# Side-chain replacements in a minibinder for a DUF2490 protein

The target is a DUF2490 domain-containing protein from Gloeobacterales, and the sequence shown may be one domain of it. Its binding site lies mostly on β-strands, where aromatic and aliphatic side chains mix with some polar and charged ones.

Target sequence: MRWLWLTMVGVALAALPAQAQVQPGLVEDFQTWTRFGLRGRFAGTPHRWGVEVENRLRNGSREERQFLVRPFVTLGVSDRFSVNLGWAHFFTWPTQGNDIQVETRLFQDYIYTFPVERLSIGQRIRVEERWFEGASDVSLRVRYRLQFQHPLDAERRWLANLSDELFWNLNTPRNAPVGGYEQNRVIASIIHKLTPELSVEIGYQGNFNNRPAPRADQFDHDLLLYFTYDLAGR

Starting binder, a helical protein of 73 residues: MDFEEFFDVLENGTKEEIYEFFARIHLKGVLPYLEKAKDLLEERLEKGESMPDKIMLRFIKIFIEIVEEELKR

Here is the predicted structure of the unmutated complex.
């Protein structure tokens, strides 16, 4: 267990310098990502359900880029280990043309979280099966997230959050994302537990997108506005 | 949202009343997003059959009911 954790942290840290390299012709944008989450618990079990609805604005946050709905269940396996099983529909507005592009996605999360004093260290591996309209086959993607959370107050009503996530496409179906390194997302945010039910997260995400030629790579500066209402919190 | 009620709660509410008011505003904010999902899926289903779209629409309607019921409390 300890060795796997150290290995995964080492891989994530080793990847960060390569992701920060500035490239000529880099395109930048400012986006706003707004998410509402609803959560509940399956009574008498360690298992939970959730749904997220999220809107993403591009081009200086002036136009719609994506909208998604993402229901999932969380299986509590142990105090430190959980599994998400989820399903999503993504609606993407292209920069040219009027046809909304739709992706159906299934995902499996494997989440290991452990404390070091008051610091919470989380690792998530996500495996995704993605069906893009018009694609020749299912697209496969793996994501790895390292997350640090620390309380800012004694009552743990305010948390600082820092995370880094890497994305790899495992294949190259026709009319779908190209295989290989895809994205790196770094988040710095503050989480406030406003009531037993409501958590609010406001943050910044730096999102590097490795886009296949001839498109330039893209770096997005994202304002994150995330709200989660937990029915089991009361 | 009634801005007059919002400012009245901010000026005259207890800490608990203020927090509860904000919690209910955010819960209300989920409904437009869920309705958007519903409308997008219904529009797609008018154009053709899709089992994934039908199932997701069913989930969305359930989530709308859950939010509406919670708002009555």
């Amino acid at each position: 267990m300890r060795w796997l954790w150290l290995t995964m942290v080492g891989v994530a840290l080793a990847a960060l310098p390569a992701q920060a390299q500035v490239q000529p012709g880099l395109v930048e944008d400012f986006q706003t990502w707004t998410r509402f989450g609803l959560r509940g618990r399956f009574a008498g079990t360690p298992h939970r359900w959730g749904v997220e609805v999220e809107n993403r604005l591009r081009n200086g946050s002036r136009e719609e880029r994506q909208f998604l709905v993402r229901p999932f269940v969380t299986l509590g396996v142990s105090d430190r280990f959980s599994v998400n099983l989820g399903w999503a529909h993504f609606f993407t507005w292209p920069t040219q043309g009027n046809d909304i592009q739709v992706e159906t996605r299934l995902f499996q999360d494997y989440i290991y979280t452990f404390p070091v004093e008051r610091l919470s260290i989380g690792q998530r591996i996500r495996v995704e099966e993605r069906w893009f309209e018009g694609a020749s086959d299912v697209s496969l993607r793996v994501r790895y997230r390292l997350q640090f959370q620390h309380p800012l107050d004694a009552e743990r009503r305010w948390l600082a959050n820092l995370s880094d996530e890497l994305f790899w496409n495992l294949n190259t179906p026709r009319n779908a994302p190209v295989g290989g390194y895809e994205q790196n997302r770094v988040i710095a945010s503050i989480i406030h537990k406003l009531t037993p039910e409501l958590s609010v997260e406001i943050g910044y995400q730096g999102n590097f997108n490795n886009r296949p030629a001839p498109r330039a790579d893209q770096f997005d500066h994202d304002l994150l506005l995330y709200f989660t209402y937990d029915l089991a919190g009361r | 949202m009634d801005f007059e009620e919002f400012f009245d709660v901010l000026e005259n509410g207890t800490k608990e009343e203020i927090y509860e008011f904000f919690a209910r505003i955010h819960l209300k904010g989920v409904l437009p997003y869920l309705e958007k999902a519903k409308d997008l899926l219904e529009e797609r289903l008018e154009k053709g059959e899709s089992m994934p779209d039908k199932i997701m629409l069913r989930f969305i309607k359930i989530f709308i009911e859950i939010v509406e019921e919670e708002l009555k409390r």

All structures and binding effects here are computed, and none has been tested experimentally. Each variant is made from and compared with the reference, the best design so far. Replacements are always in the binder.

## Glutamate 20 to alanine, phenylalanine 22 to tyrosine, phenylalanine 63 to leucine

Glu20 grazes target Thr195, Phe22 brushes target Leu194 and Leu198, and Phe63 rests against target Trp49, Val51 and Pro71. What do these replacements do?

Prediction: The variant underperforms in silico and cannot be placed reliably on the target. Leucine may fill Phe63's space less well, but its effect is not isolated.

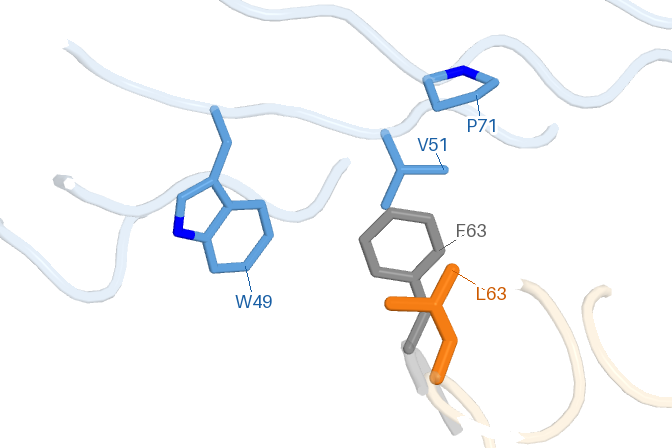
Phenylalanine 63 to leucine near target Trp49, Val51 and Pro71, with the old side chain gray, the new one orange and target residues blue. Only one of the repeated predictions is pictured each time, with dashes for its possible hydrogen bonds; the text counts only contacts that most of the models share.

## Glycine 29 to tryptophan, lysine 36 to valine, phenylalanine 63 to tryptophan

Gly29 skims target Phe36. Lys36 hydrogen-bonds to target Asn55, forms a salt bridge with Glu64 and lies along Phe67, while Phe63 covers the target's Trp49 patch. How does this combination fare?

Prediction: It is predicted to bind much more weakly, with no dependable pose. Valine cannot make lysine's polar bonds, and either tryptophan could crowd the interface.

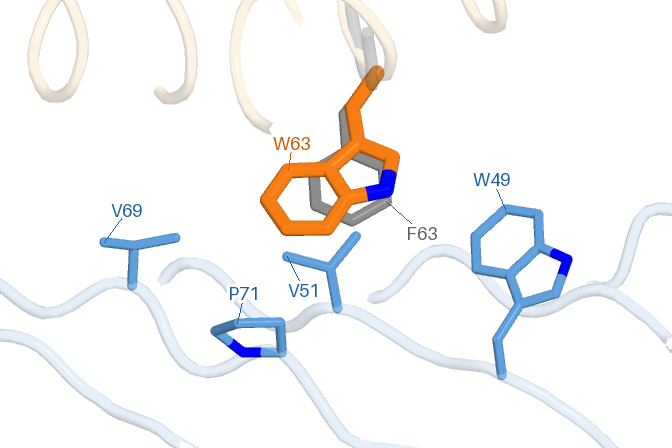
Phenylalanine 63 to tryptophan near target Trp49, Val51, Val69 and Pro71.

## Valine 30 to alanine, tyrosine 33 to phenylalanine, lysine 47 to arginine

Val30 touches target Phe36, and Tyr33 meets target Phe36, Val53, Asn55 and Phe67. Lys47 has no lasting target contact. What happens to predicted binding?

Prediction: The variant outperforms in silico and becomes the reference, carrying all three replacements forward. Ala30 keeps its contact, Phe33 adds target Thr34, and Arg47 stays uninvolved. Binder Ile66 gains target Leu38, while binder Ala37 loses target Val69. Trimming a hydroxyl and two methyls may let the helix settle better, though credit cannot be assigned.

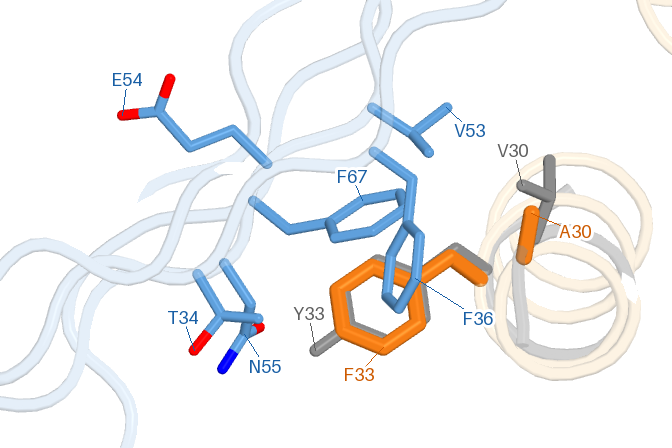
Tyrosine 33 to phenylalanine and valine 30 to alanine near target Thr34, Phe36, Val53, Asn55 and Phe67.

## Phenylalanine 59 to isoleucine

Phe59, in the third helix, leans on target Trp87. How does a branched aliphatic side chain compare?

Prediction: Weaker binding is predicted. Ile59 reaches target Pro71 as well as Trp87, but binder Phe63 loses Pro71. A ring probably suits the flat tryptophan better.

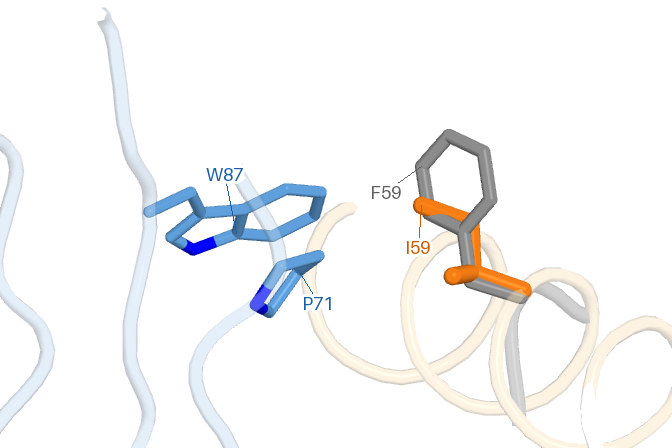
Phenylalanine 59 to isoleucine beside target Pro71 and Trp87.

## Glycine 29 to glutamate, lysine 36 to leucine, isoleucine 66 to phenylalanine

Gly29 lies just within reach of target Phe36, Lys36 bonds to target Asn55 and Glu64, and Ile66 contacts target Leu38 and Trp49. What is the combined effect?

Prediction: The variant underperforms badly in silico, and its placement is uncertain. Losing lysine's bonds, putting charge beside a ring and enlarging position 66 are all possible causes.

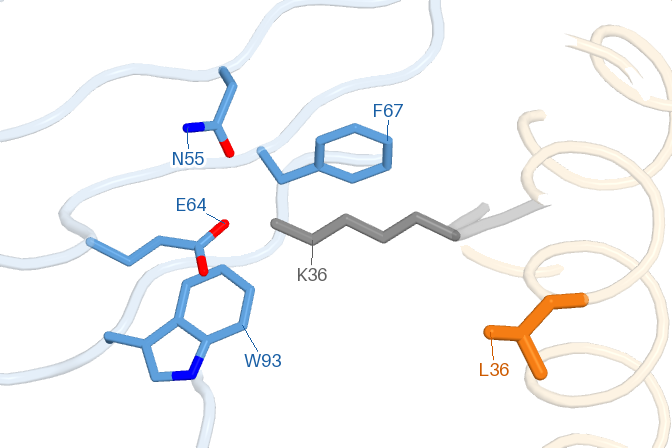
Lysine 36 to leucine near target Asn55, Glu64, Phe67 and Trp93, with the variant laid onto the earlier pose.

## Glutamate 20 to lysine, leucine 34 to isoleucine, aspartate 53 to proline

Glu20 sits near the similarly charged target Glu197, Leu34 grazes target Val53, and Asp53 hydrogen-bonds to target His89. How does the binder respond?

Prediction: Modeled binding is far weaker, and no reliable pose emerges. Lysine should relieve the repulsion, but proline cannot make aspartate's side-chain bond and may distort the third helix.

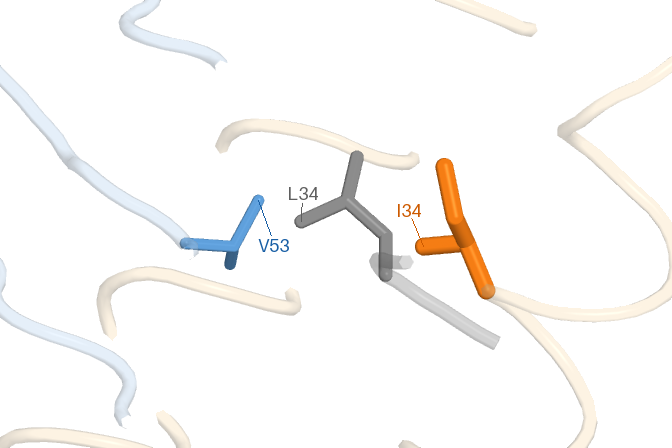
Leucine 34 to isoleucine near target Val53, with the variant laid onto the earlier pose.

## Leucine 27 to glutamate, alanine 30 to glycine, alanine 37 to lysine

These second-helix residues touch target Tyr229, Phe36 and Phe67, respectively. What follows from replacing them?

Prediction: The variant underperforms in silico and adopts a different pose. Glu27 holds no lasting contact, Gly30 skims target Ile202 and Phe227, and Lys37 hydrogen-bonds to target Thr34 and Asn55 while touching Leu57. The new charges may suit the original aromatic surface poorly.

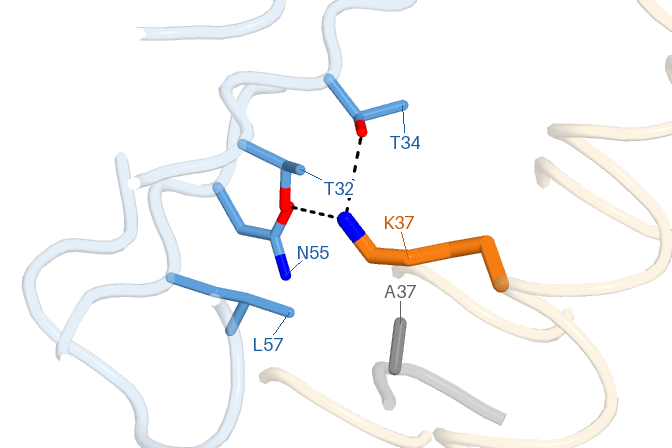
Alanine 37 to lysine near target Thr32, Thr34, Asn55 and Leu57, with the old binder laid onto the new pose.

## Leucine 27 to methionine, alanine 37 to methionine, arginine 73 to aspartate

Leu27 meets target Tyr229, and Ala37 meets target Phe67. The terminal Arg73 pairs with target Glu197 but also lies near target Arg234. How does this set compare?

Prediction: It is predicted to bind far more weakly, without a trustworthy pose. Position 37 may lack room for a long side chain, and Asp73 cannot pair with Glu197, but the causes are inseparable.

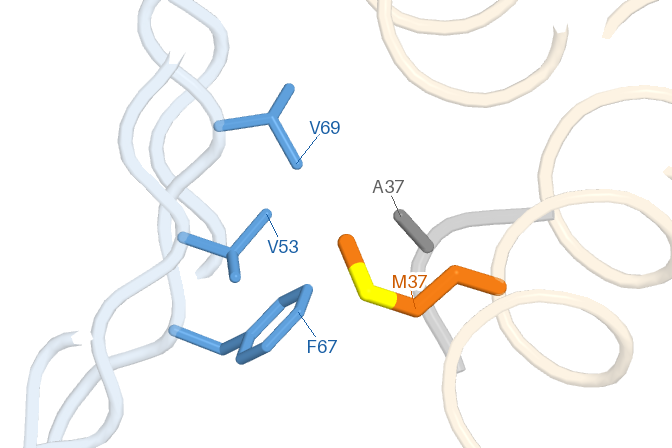
Alanine 37 to methionine near target Val53, Phe67 and Val69, with the variant laid onto the earlier pose.

## Lysine 36 to arginine, isoleucine 55 to tyrosine, methionine 56 to isoleucine

Lys36 bonds to target Asn55 and Glu64, Ile55 touches target Trp87, and Met56 nestles among target Val69, Pro71, Trp87, Ala88 and His89. What is the result?

Prediction: The variant falls far behind in silico and has no convincing placement. Arginine preserves the charge, so suspicion falls on shape, particularly the loss of methionine's flexible reach.

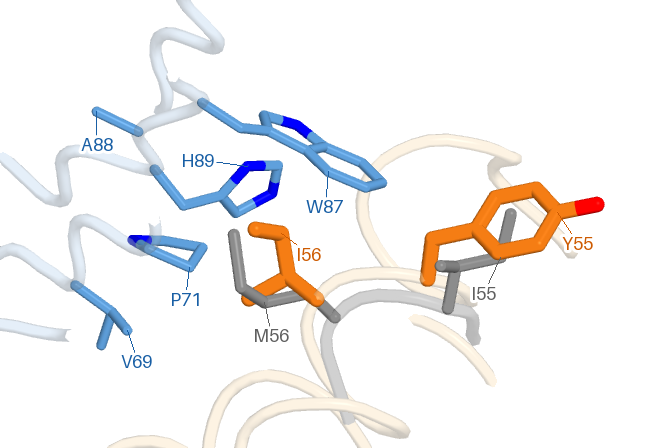
Methionine 56 to isoleucine and isoleucine 55 to tyrosine near target Val69, Pro71, Trp87, Ala88 and His89.

## Histidine 26 to methionine

His26, in the second helix, rests against target Leu198 and Phe227. What does methionine do here?

Prediction: The variant is predicted to bind more tightly and becomes the reference. Met26 keeps the same partners, so the gain likely comes from matching an oily surface with a nonpolar side chain.

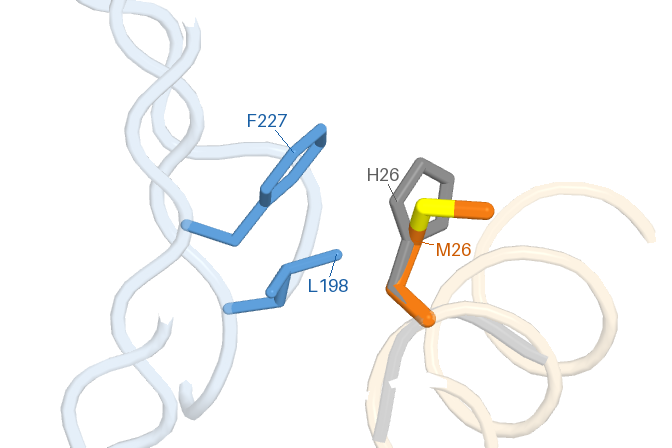
Histidine 26 to methionine beside target Leu198 and Phe227.

## Phenylalanine 33 to isoleucine

Phe33 spans target Thr34, Phe36, Val53 and Asn55. How does isoleucine perform in its place?

Prediction: Much weaker binding is predicted. Ile33 touches only target Val53 and Phe67. Both tyrosine and phenylalanine cover more of this surface, suggesting that a ring's breadth matters.

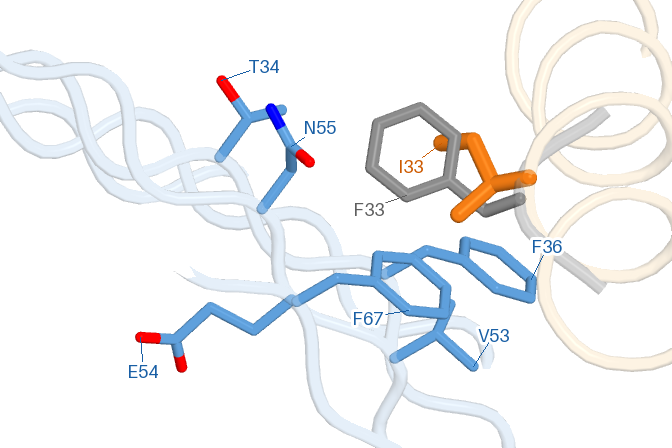
Phenylalanine 33 to isoleucine near target Thr34, Phe36, Val53, Asn55 and Phe67.

## Phenylalanine 7 to isoleucine, phenylalanine 22 to leucine, proline 52 to serine

Phe7 has no lasting target contact, Phe22 grazes target Leu194, and Pro52 brushes target Trp87 and His89. What comes of these replacements?

Prediction: The variant outperforms in silico, and all three enter the reference. Ile7 and Leu22 engage the target no more than their predecessors, but Ser52 hydrogen-bonds to His89, and binder Met26 gains target Leu194 and Val200. The new bond and the repacking may each contribute.

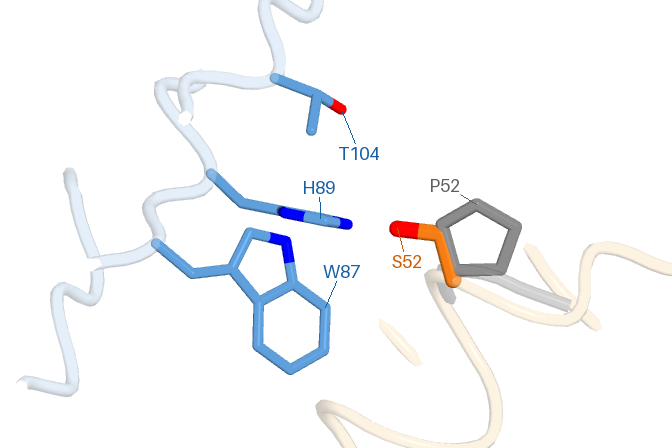
Proline 52 to serine near target Trp87, His89 and Thr104.

## Alanine 23 to threonine

Ala23 sits against target Leu198. What does a larger, hydroxyl-bearing residue do?

Prediction: The variant underperforms in silico. Thr23 meets target Tyr229 instead, binder Tyr19 gains target Thr195, and binder Met26 trades target Leu194 and Val200 for Phe36 and Tyr229. The added bulk seems to nudge the helix out of position.

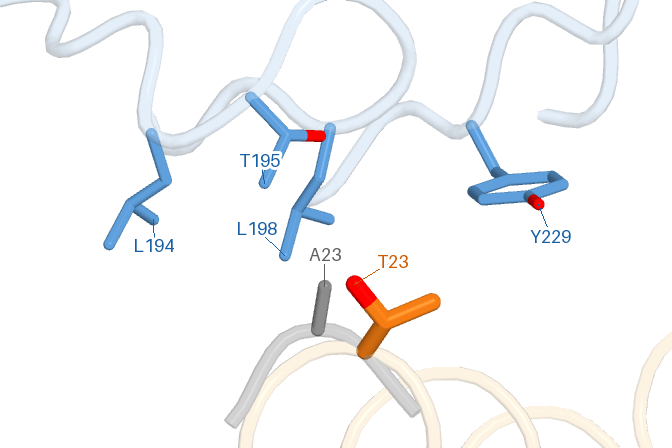
Alanine 23 to threonine near target Leu194, Thr195, Leu198 and Tyr229.

## Phenylalanine 63 to histidine

Phe63 covers target Trp49, Val51 and Pro71. How does a different ring fare?

Prediction: This variant is predicted to bind more weakly. His63 loses Pro71, and binder Phe59 shifts from target Trp87 onto that proline. Together with the leucine and tryptophan variants, which carry other changes, this suggests a preference for phenylalanine's size and nonpolar face.

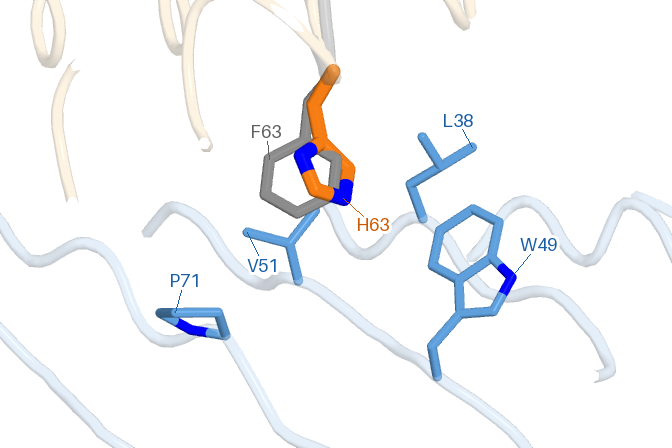
Phenylalanine 63 to histidine near target Leu38, Trp49, Val51 and Pro71.

## Arginine 44 to phenylalanine

Arg44 lies across target Phe91 and Val102 and forms a salt bridge with Glu133. What is the effect of an uncharged ring?

Prediction: The variant roughly ties in silico, so the reference keeps arginine. Phe44 retains the nonpolar contacts and adds target Ile100, perhaps offsetting the lost salt bridge.

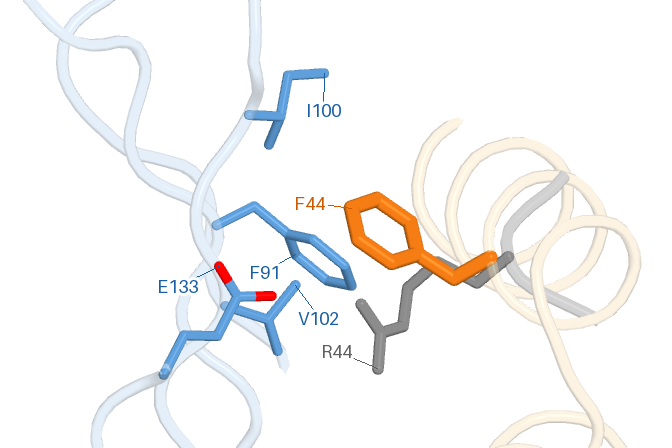
Arginine 44 to phenylalanine near target Phe91, Ile100, Val102 and Glu133.

## Glutamate 70 to lysine

Glu70 hydrogen-bonds to target Tyr229, lies against it and Leu231, and forms a salt bridge with Arg234. What does reversing the charge do?

Prediction: Modeled binding weakens. Lys70 keeps only nonpolar contact with Tyr229. Binder Ile66 loses target Trp49, binder Leu34 gains target Val53, and binder Arg73 moves away from Arg234. Losing the acid's polar bonds is the likeliest cause.

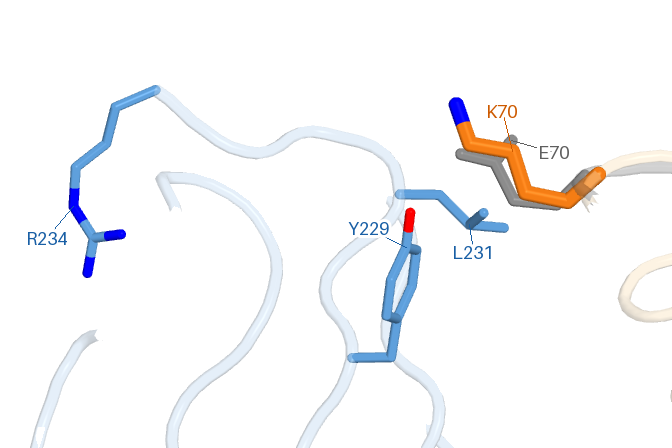
Glutamate 70 to lysine near target Tyr229, Leu231 and Arg234.

## What this target wants from a binder

The best design carries Ile7, Leu22, Met26, Ala30, Phe33, Arg47 and Ser52. It far outperforms the starting binder in silico, and its interface is modeled with confidence.

Final sequence: MDFEEFIDVLENGTKEEIYEFLARIMLKGALPFLEKAKDLLEERLERGESMSDKIMLRFIKIFIEIVEEELKR

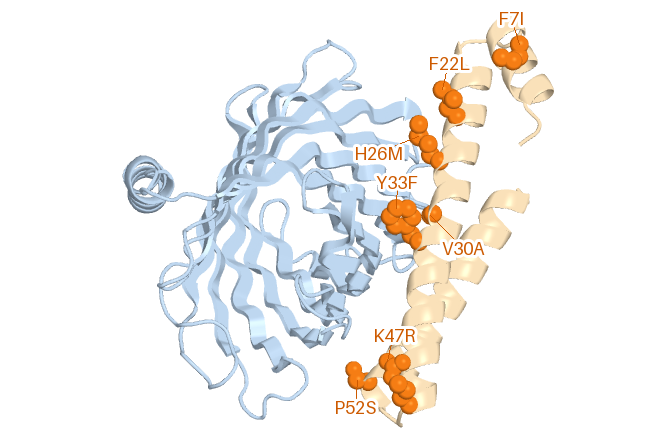
The final complex, with the target pale blue, the binder pale orange and side chains that differ from the start as orange spheres.

The predictions favor nonpolar faces on the second and third helices. Single replacements support methionine at binder position 26 against target Leu198 and Phe227, alanine at 23, and phenylalanine at 33, 59 and 63, over target Val53, Trp87 and Trp49, respectively. Leu27, Ala30, Ala37, Met56 and Ile66 fill out the surface, though they are changed only in combinations.

Among polar contacts, the predictions favor binder Glu70 beside target Arg234. Binder Lys36 near target Asn55 and Glu64, and binder Ser52 and Asp53 near target His89, also look useful, on less direct evidence. Position 44 accepts arginine or phenylalanine about equally.

The models disfavor isoleucine at 33 or 59, histidine at 26 or 63, threonine at 23 and lysine at 70. More tentatively, they argue against added bulk at 29 or 37 and proline at 53.